User: The target is the DUF3368 domain-containing protein from Candidatus Woesearchaeota archaeon.

Target sequence: MIISNSSPLILLAKINKLNLLEKMYNKIAIPYEVYNEVVIKGKNENYSDAALVEKDINEFIFVKDLNSESKKEAEKLKKILGSGESEAIALCVQEKARLLLIDNLEPRKIAQIKSIKCRSTPGILLEALKNKTTTFSEYESAIKELSKYAWLSGDIVAHFLDAGYKIKQGEIK

Starting minibinder: MSETEKLVMSVLESAKKEKGNNKDMALEALQYLLEDYNEEYMKKVLGDEKFESIKKQLKELRKEQ

Modelled complex:
Amino acid sequence: MIISNSSPLILLAKINKLNLLEKMYNKIAIPYEVYNEVVIKGKNENYSDAALVEKDINEFIFVKDLNSESKKEAEKLKKILGSGESEAIALCVQEKARLLLIDNLEPRKIAQIKSIKCRSTPGILLEALKNKTTTFSEYESAIKELSKYAWLSGDIVAHFLDAGYKIKQGEIK
Amino acid sequence: MSETEKLVMSVLESAKKEKGNNKDMALEALQYLLEDYNEEYMKKVLGDEKFESIKKQLKELRKEQ
């Protein structure tokens, strides 16, 4: 099972690449607090990315409930993390998720301590290129567009672009 | 040194010098290149000893955060 936090959904929606998640993963799950953060709160603020994510709810993005044990775990995590992040990690433990889509440092550190594999939004784009879900031109454009909304340094952007170049030229299979 | 090896070493240097989210992104890129993309190919390019050394450095850098 693939589970997502709020940031990858918002960022992919902002760059019009939300459909990559369906093409790569077929279905993804989110906890209620991620749905609340992205769809409910985003619509109340009139964010266009919220409308894009909402269209994919019950298509390839599914809200999945925490059981009582996982709710207790999420409450412990909420002492140090945001609500969406806490529920996403707890849902990963409940569902034995093979991948968590998540961007922020602190929740990623905690997920990794729990042996949960993480992938960032730029990491999703790199995987899409590797799997030929996008062309190199689409990948390059997506990384550059993402850098307008994300906290990526010029060196990090260059590393992801160079990795894409190596995949295009066949140096990294 | 191959172009692929140069990329890996450049990403490793960024992971050492960067802080916060940018360090974390460099570490993710490094992990992807070493483990997620094609581990056997990366072992060939780097050699087994260097590959394991860089994997160990990756783990240590994650703990430092």

All structures and binding outcomes here are computed predictions, not measurements.

What happens with Asn21 to Asp and Tyr32 to Phe, in the binder's second helix?

Model: The design ranks better and becomes the current lead. Asp21 keeps the hydrogen bond to the backbone of target Leu105. Tyr32 touched target Leu126, while Phe32 also reaches Glu127, Lys130 and Ile167. Losing the hydroxyl may help the ring settle there, but neither mutation is tested alone.

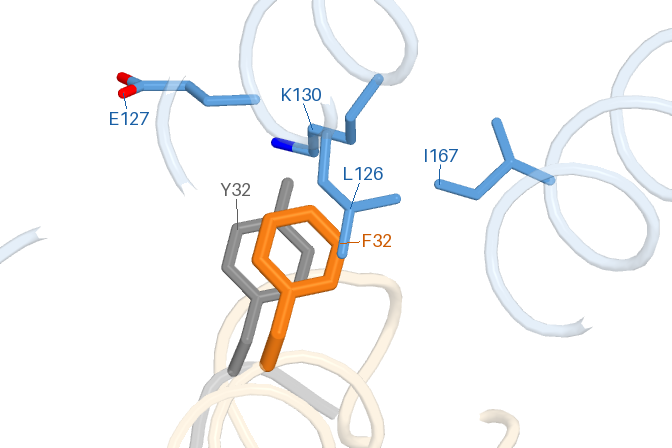
Tyr32 to Phe beside target Leu126, Glu127, Lys130 and Ile167, with the old side chain gray, the new one orange and target residues blue. Throughout, dashed lines are the polar contacts of just the one model drawn; the description keeps to bonds found in a majority of the models.

User: And Thr4 to Val, in the first helix?

Model: By the model, binding is far more likely, and this becomes the current lead. Thr4 hydrogen-bonded to target Lys166; Val4 rests against Glu171 and Ile172 instead. A methyl in place of the hydroxyl probably suits the nonpolar isoleucine.

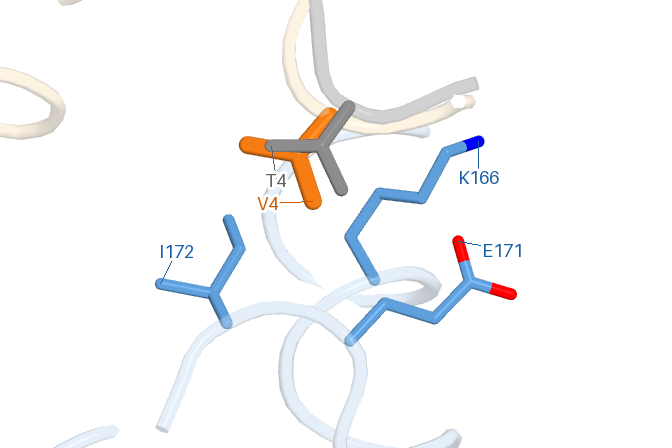
Thr4 to Val near target Lys166, Glu171 and Ile172.

User: What about Met25 to Leu, in the second helix?

Model: It ranks worse, so Met25 stays. Methionine lies against target Ser120, Trp151 and Leu152, whereas leucine meets Pro122 and Ile156. The longer, unbranched chain seems to fit better.

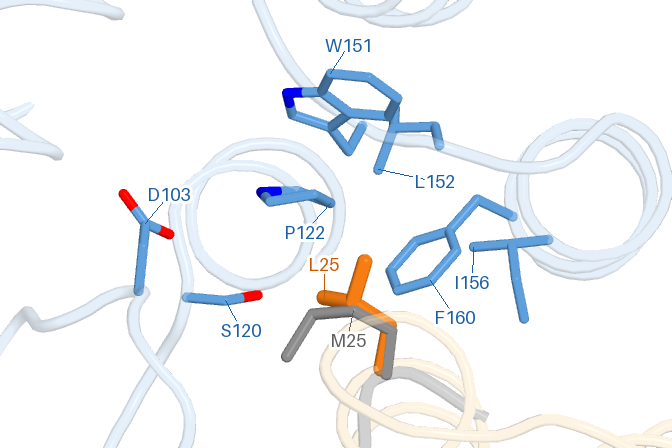
Met25 to Leu among target Ser120, Pro122, Trp151, Leu152 and Ile156.

User: Ser10 to Gly, in the first helix?

Model: The ranking is essentially unchanged, and Ser10 stays. Serine only grazes target His159. Glycine's backbone hydrogen-bonds to that histidine, but binder Ser14 loses its packing there, so the effects may cancel.

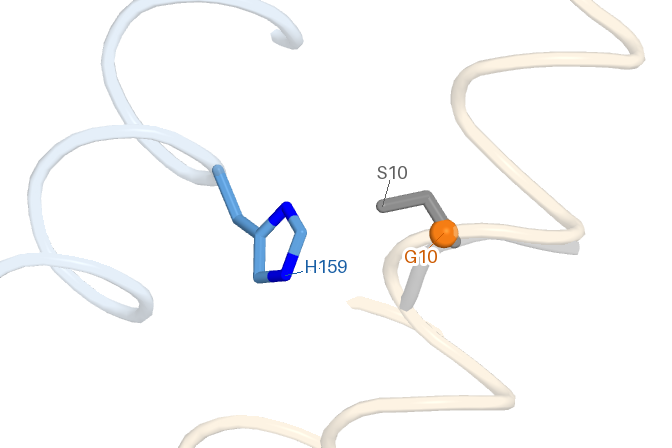
Ser10 to Gly beside target His159.

User: How do Leu7 to Thr, Asp21 to Glu and Glu28 to Lys fare together?

Model: This design is far less likely to bind, by the model, and has no reliable placement on the target. In the current lead, Leu7 contacts target Asp162, Ala163 and Lys166, and Asp21 meets Leu105 and Trp151. Binder Glu28 forms a salt bridge with target Arg108 and hydrogen-bonds to Ser120. Lysine could repel that arginine, though any of the mutations may contribute.

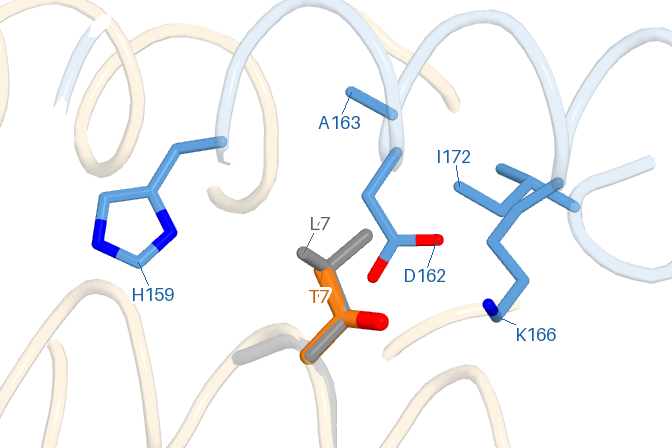
Leu7 to Thr, overlaid on the earlier pose, near target Asp162, Ala163 and Lys166.

User: Met25 to Gln with Glu28 to Asn?

Model: The pair ranks far worse, and no dependable complex emerges. Glutamine would put a polar amide where methionine meets target Trp151 and Leu152, and neutral asparagine cannot form the salt bridge to target Arg108. Either could be responsible.

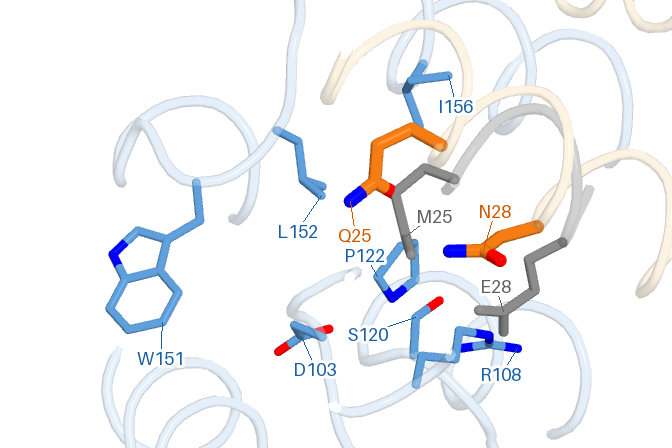
Met25 to Gln and Glu28 to Asn near target Arg108, Ser120, Trp151 and Leu152.

User: Ser14 to Ile with Met25 to Ser?

Model: The model makes binding far less likely and leaves the pose uncertain. Isoleucine lacks the hydroxyl of Ser14, which hydrogen-bonds to target His159 from the first helix. Serine is probably too small to fill methionine's place, but the effects cannot be separated.

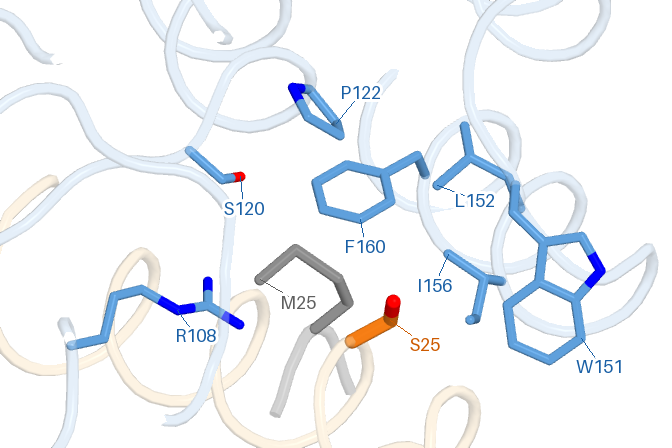
Met25 to Ser near target Ser120, Trp151 and Leu152.

User: What does Gln65 to Val do at the binder's C-terminus?

Model: It ranks worse. Valine keeps the backbone hydrogen bond to target Lys109 but leans on Leu105 instead of that lysine. Binder Glu18 and Asn22 also lose contacts with target Ser153, which may outweigh gains elsewhere.

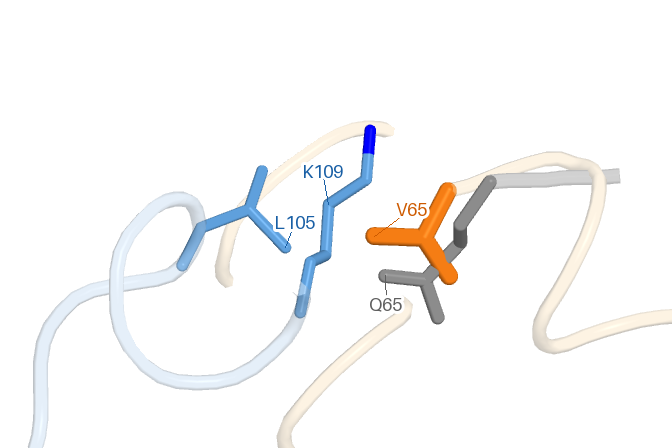
Gln65 to Val beside target Leu105 and Lys109.

User: Tyr37 to Glu, in the loop after the second helix?

Model: Binding is about as likely as before, by the model, so the current lead stands. Tyrosine spreads across target Lys130, Ile167, Ile172 and Lys173. Glutamate still touches Lys173 and forms a salt bridge with Lys130, which plausibly offsets the lost packing.

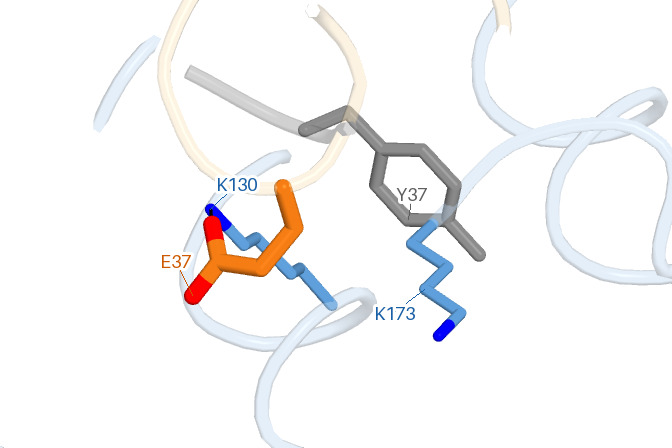
Tyr37 to Glu near target Lys130 and Lys173, with the old binder overlaid on the new pose.

User: Asp24 to Trp, Ala26 to Leu and Arg62 to Gln?

Model: Together they rank far worse. In the second helix, Trp24 touches more of the target, including Asp103 and Arg119, but gives up aspartate's salt bridge to Arg108. Leu26 reaches target Ile156 and His159, while position 62, in the fourth helix, still only skims target Gln112. Hydrogen bonds to target Ser153 also disappear, so the added bulk may cost more in polar contacts than it gains.

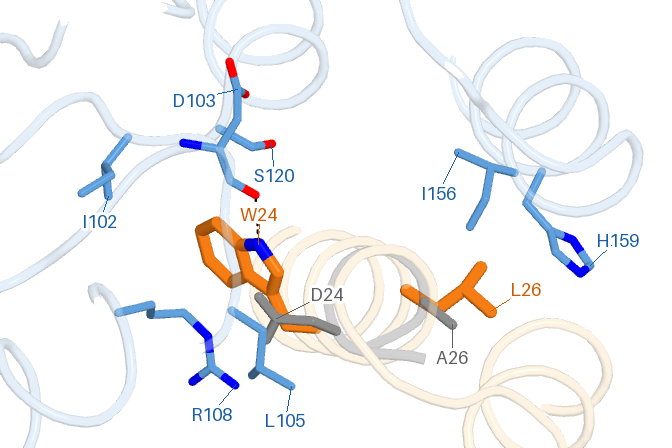
Asp24 to Trp and Ala26 to Leu near target Asp103, Arg108, Ile156 and His159.

User: Gly20 to Asp, in the loop before the second helix?

Model: This one is less likely to bind, by the model. Both residues merely brush target Leu105, and the contacts do not explain the drop.

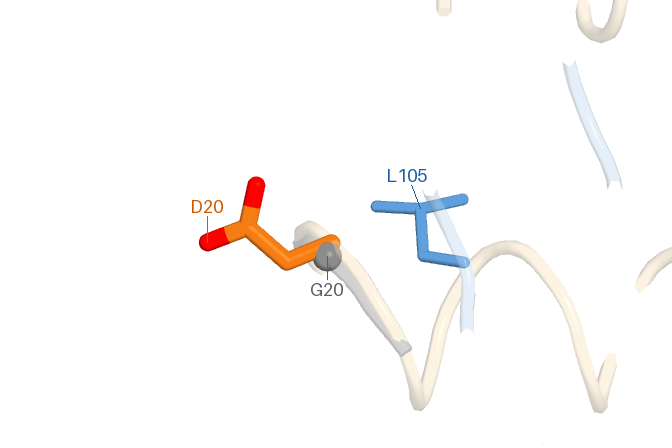
Gly20 to Asp near target Leu105.

User: How about Asp36 to Phe, in the loop after that helix?

Model: The design ranks far worse. The backbone hydrogen bond to target Lys130 survives, but the salt bridge to Lys117 goes, and the ring gains no packing in return. This basic patch appears to prefer an acid.

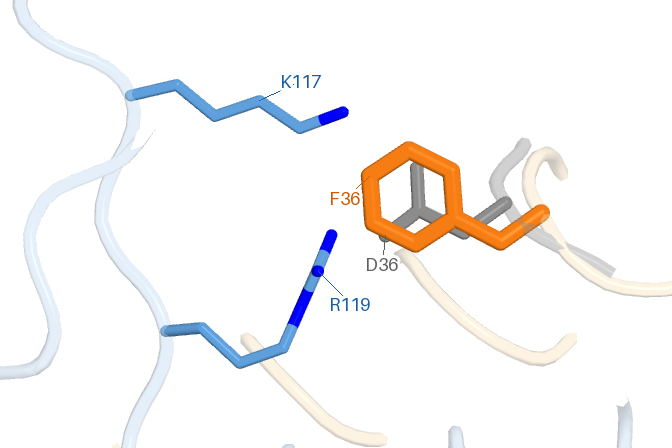
Asp36 to Phe near target Lys117 and Arg119.

User: Val4 to Tyr, Asp36 to Glu and Gln65 to Asp?

Model: Predicted binding is far less likely. Tyr4 leaves target Glu171 and Ile172 to hydrogen-bond with the backbone of Lys166 and Gly170, and binder Tyr37 loses much of its packing. Glu36 pairs with target Lys117 and Arg119, while Asp65 keeps only its backbone bond to target Lys109. The bulk of Tyr4 is a plausible cause, though not an isolated one.

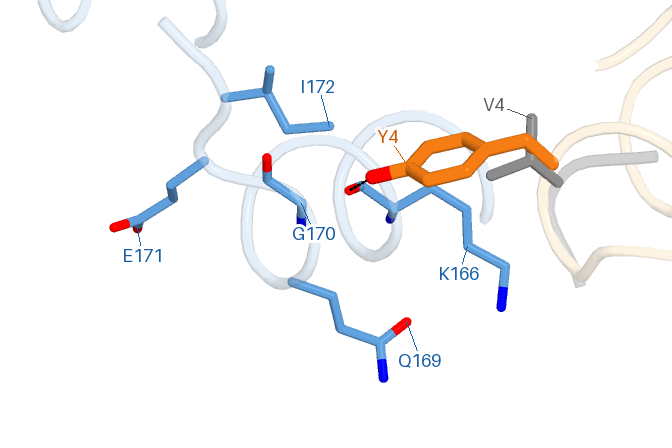
Val4 to Tyr near target Lys166, Gly170, Glu171 and Ile172.

User: And Asp36 to Arg alone?

Model: It ranks far worse, with no trustworthy pose. Aspartate paired with target Lys117, and arginine would bring positive charge near both Lys117 and Arg119, so repulsion is a likely reason.

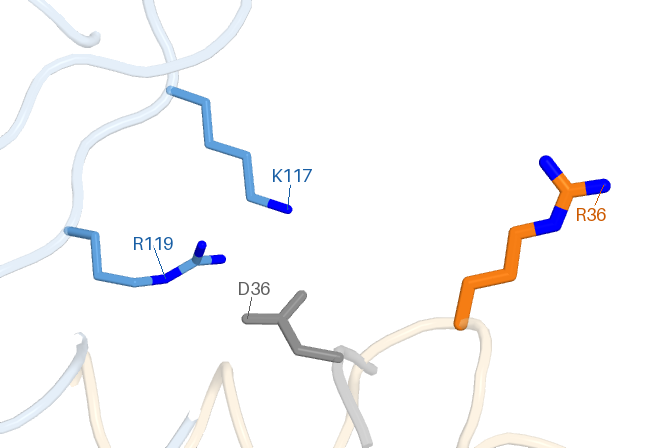
Asp36 to Arg, overlaid on the earlier pose, near target Lys117 and Arg119.

User: Val11 to Tyr, in the first helix?

Model: By the model, this design is far less likely to bind. Tyrosine keeps valine's contact with target His159 and adds hydrogen bonds to the backbone of His159 and Phe160. However, binder Met25, Asp36 and Tyr41 lose contacts, suggesting that the large ring disturbs the wider fit.

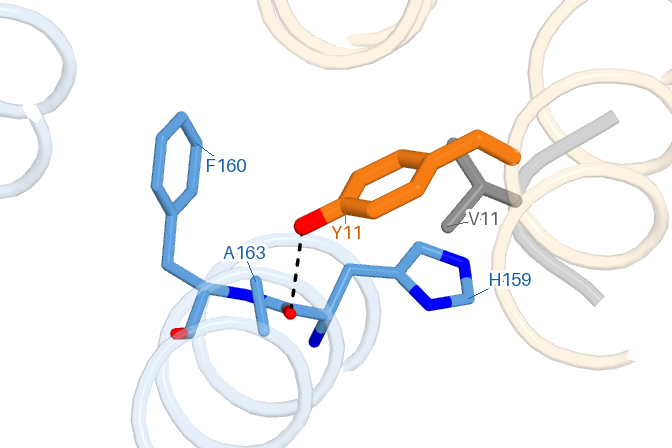
Val11 to Tyr near target His159, Phe160 and Ala163.

User: Ala29 to Leu, Tyr37 to Asp and Tyr41 to Val?

Model: The combination ranks better and becomes the current lead. In the second helix, Leu29 keeps alanine's contact with target Phe160 and adds His159. Asp37 trades packing on target Ile167 and Ile172 for a salt bridge to Lys130. In the third helix, Val41 largely gives up tyrosine's contacts with target Glu171 through Lys173, while binder Met42 now meets Ile172. Fuller packing and charge pairing may both help, but no single mutation can take the credit.

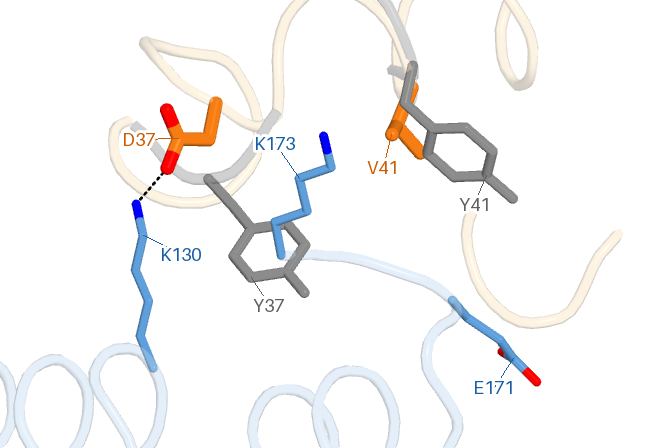
Tyr37 to Asp and Tyr41 to Val near target Lys130, Glu171 and Lys173, with the old binder overlaid on the new pose.

User: Val11 to Ser with Asp37 to Tyr?

Model: This ranks far worse than the current lead. The binder shifts, Ser11 hardly reaches target His159, where valine rested, and Tyr37 touches target Lys130 and Ile167 without the salt bridge. Earlier leads tolerated Tyr37, which points toward Ser11 without proving it.

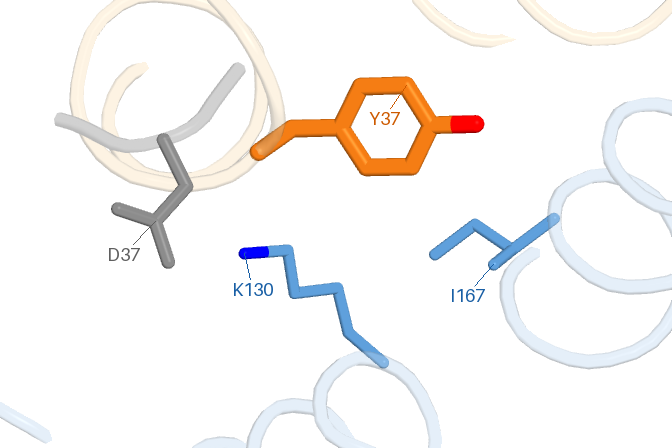
Asp37 to Tyr near target Lys130 and Ile167, with the old binder overlaid on the new pose.

User: Which design is best overall, and what does this target want?

Model: The best carries Thr4 to Val, Asn21 to Asp, Ala29 to Leu, Tyr32 to Phe, Tyr37 to Asp and Tyr41 to Val. It ranks far better than the start, with a confidently predicted interface.

Its sequence: MSEVEKLVMSVLESAKKEKGDNKDMALELLQFLLEDDNEEVMKKVLGDEKFESIKKQLKELRKEQ

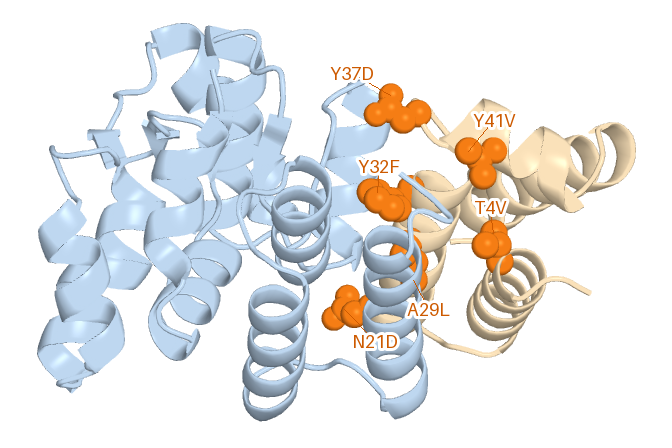
The final complex, with the target pale blue, the binder pale orange and side chains that differ from the start as orange spheres.

The predictions favor compact nonpolar side chains on the binder's first helix: Val4 against target Ile172 and Val11 against His159. On the second, they favor flexible Met25 against target Trp151 and Leu152. Support for nonpolar Leu7, Leu29 and Phe32, and for Asp21, comes only from combined mutations.

Acids appear to suit the target's basic residues, with binder Asp24 and Glu28 facing Arg108, though neither is tested alone. Binder position 37 accepts an acid or tyrosine near target Lys130. Asp36 is favored over phenylalanine or arginine, although it is not among the best design's predicted contacts.

The predictions argue against positive charge at binder positions 28 and 36, large rings at 4, 11 and 24, and replacing Gly20 or Met25. Extra contacts are a poor guide when they come at the expense of existing ones.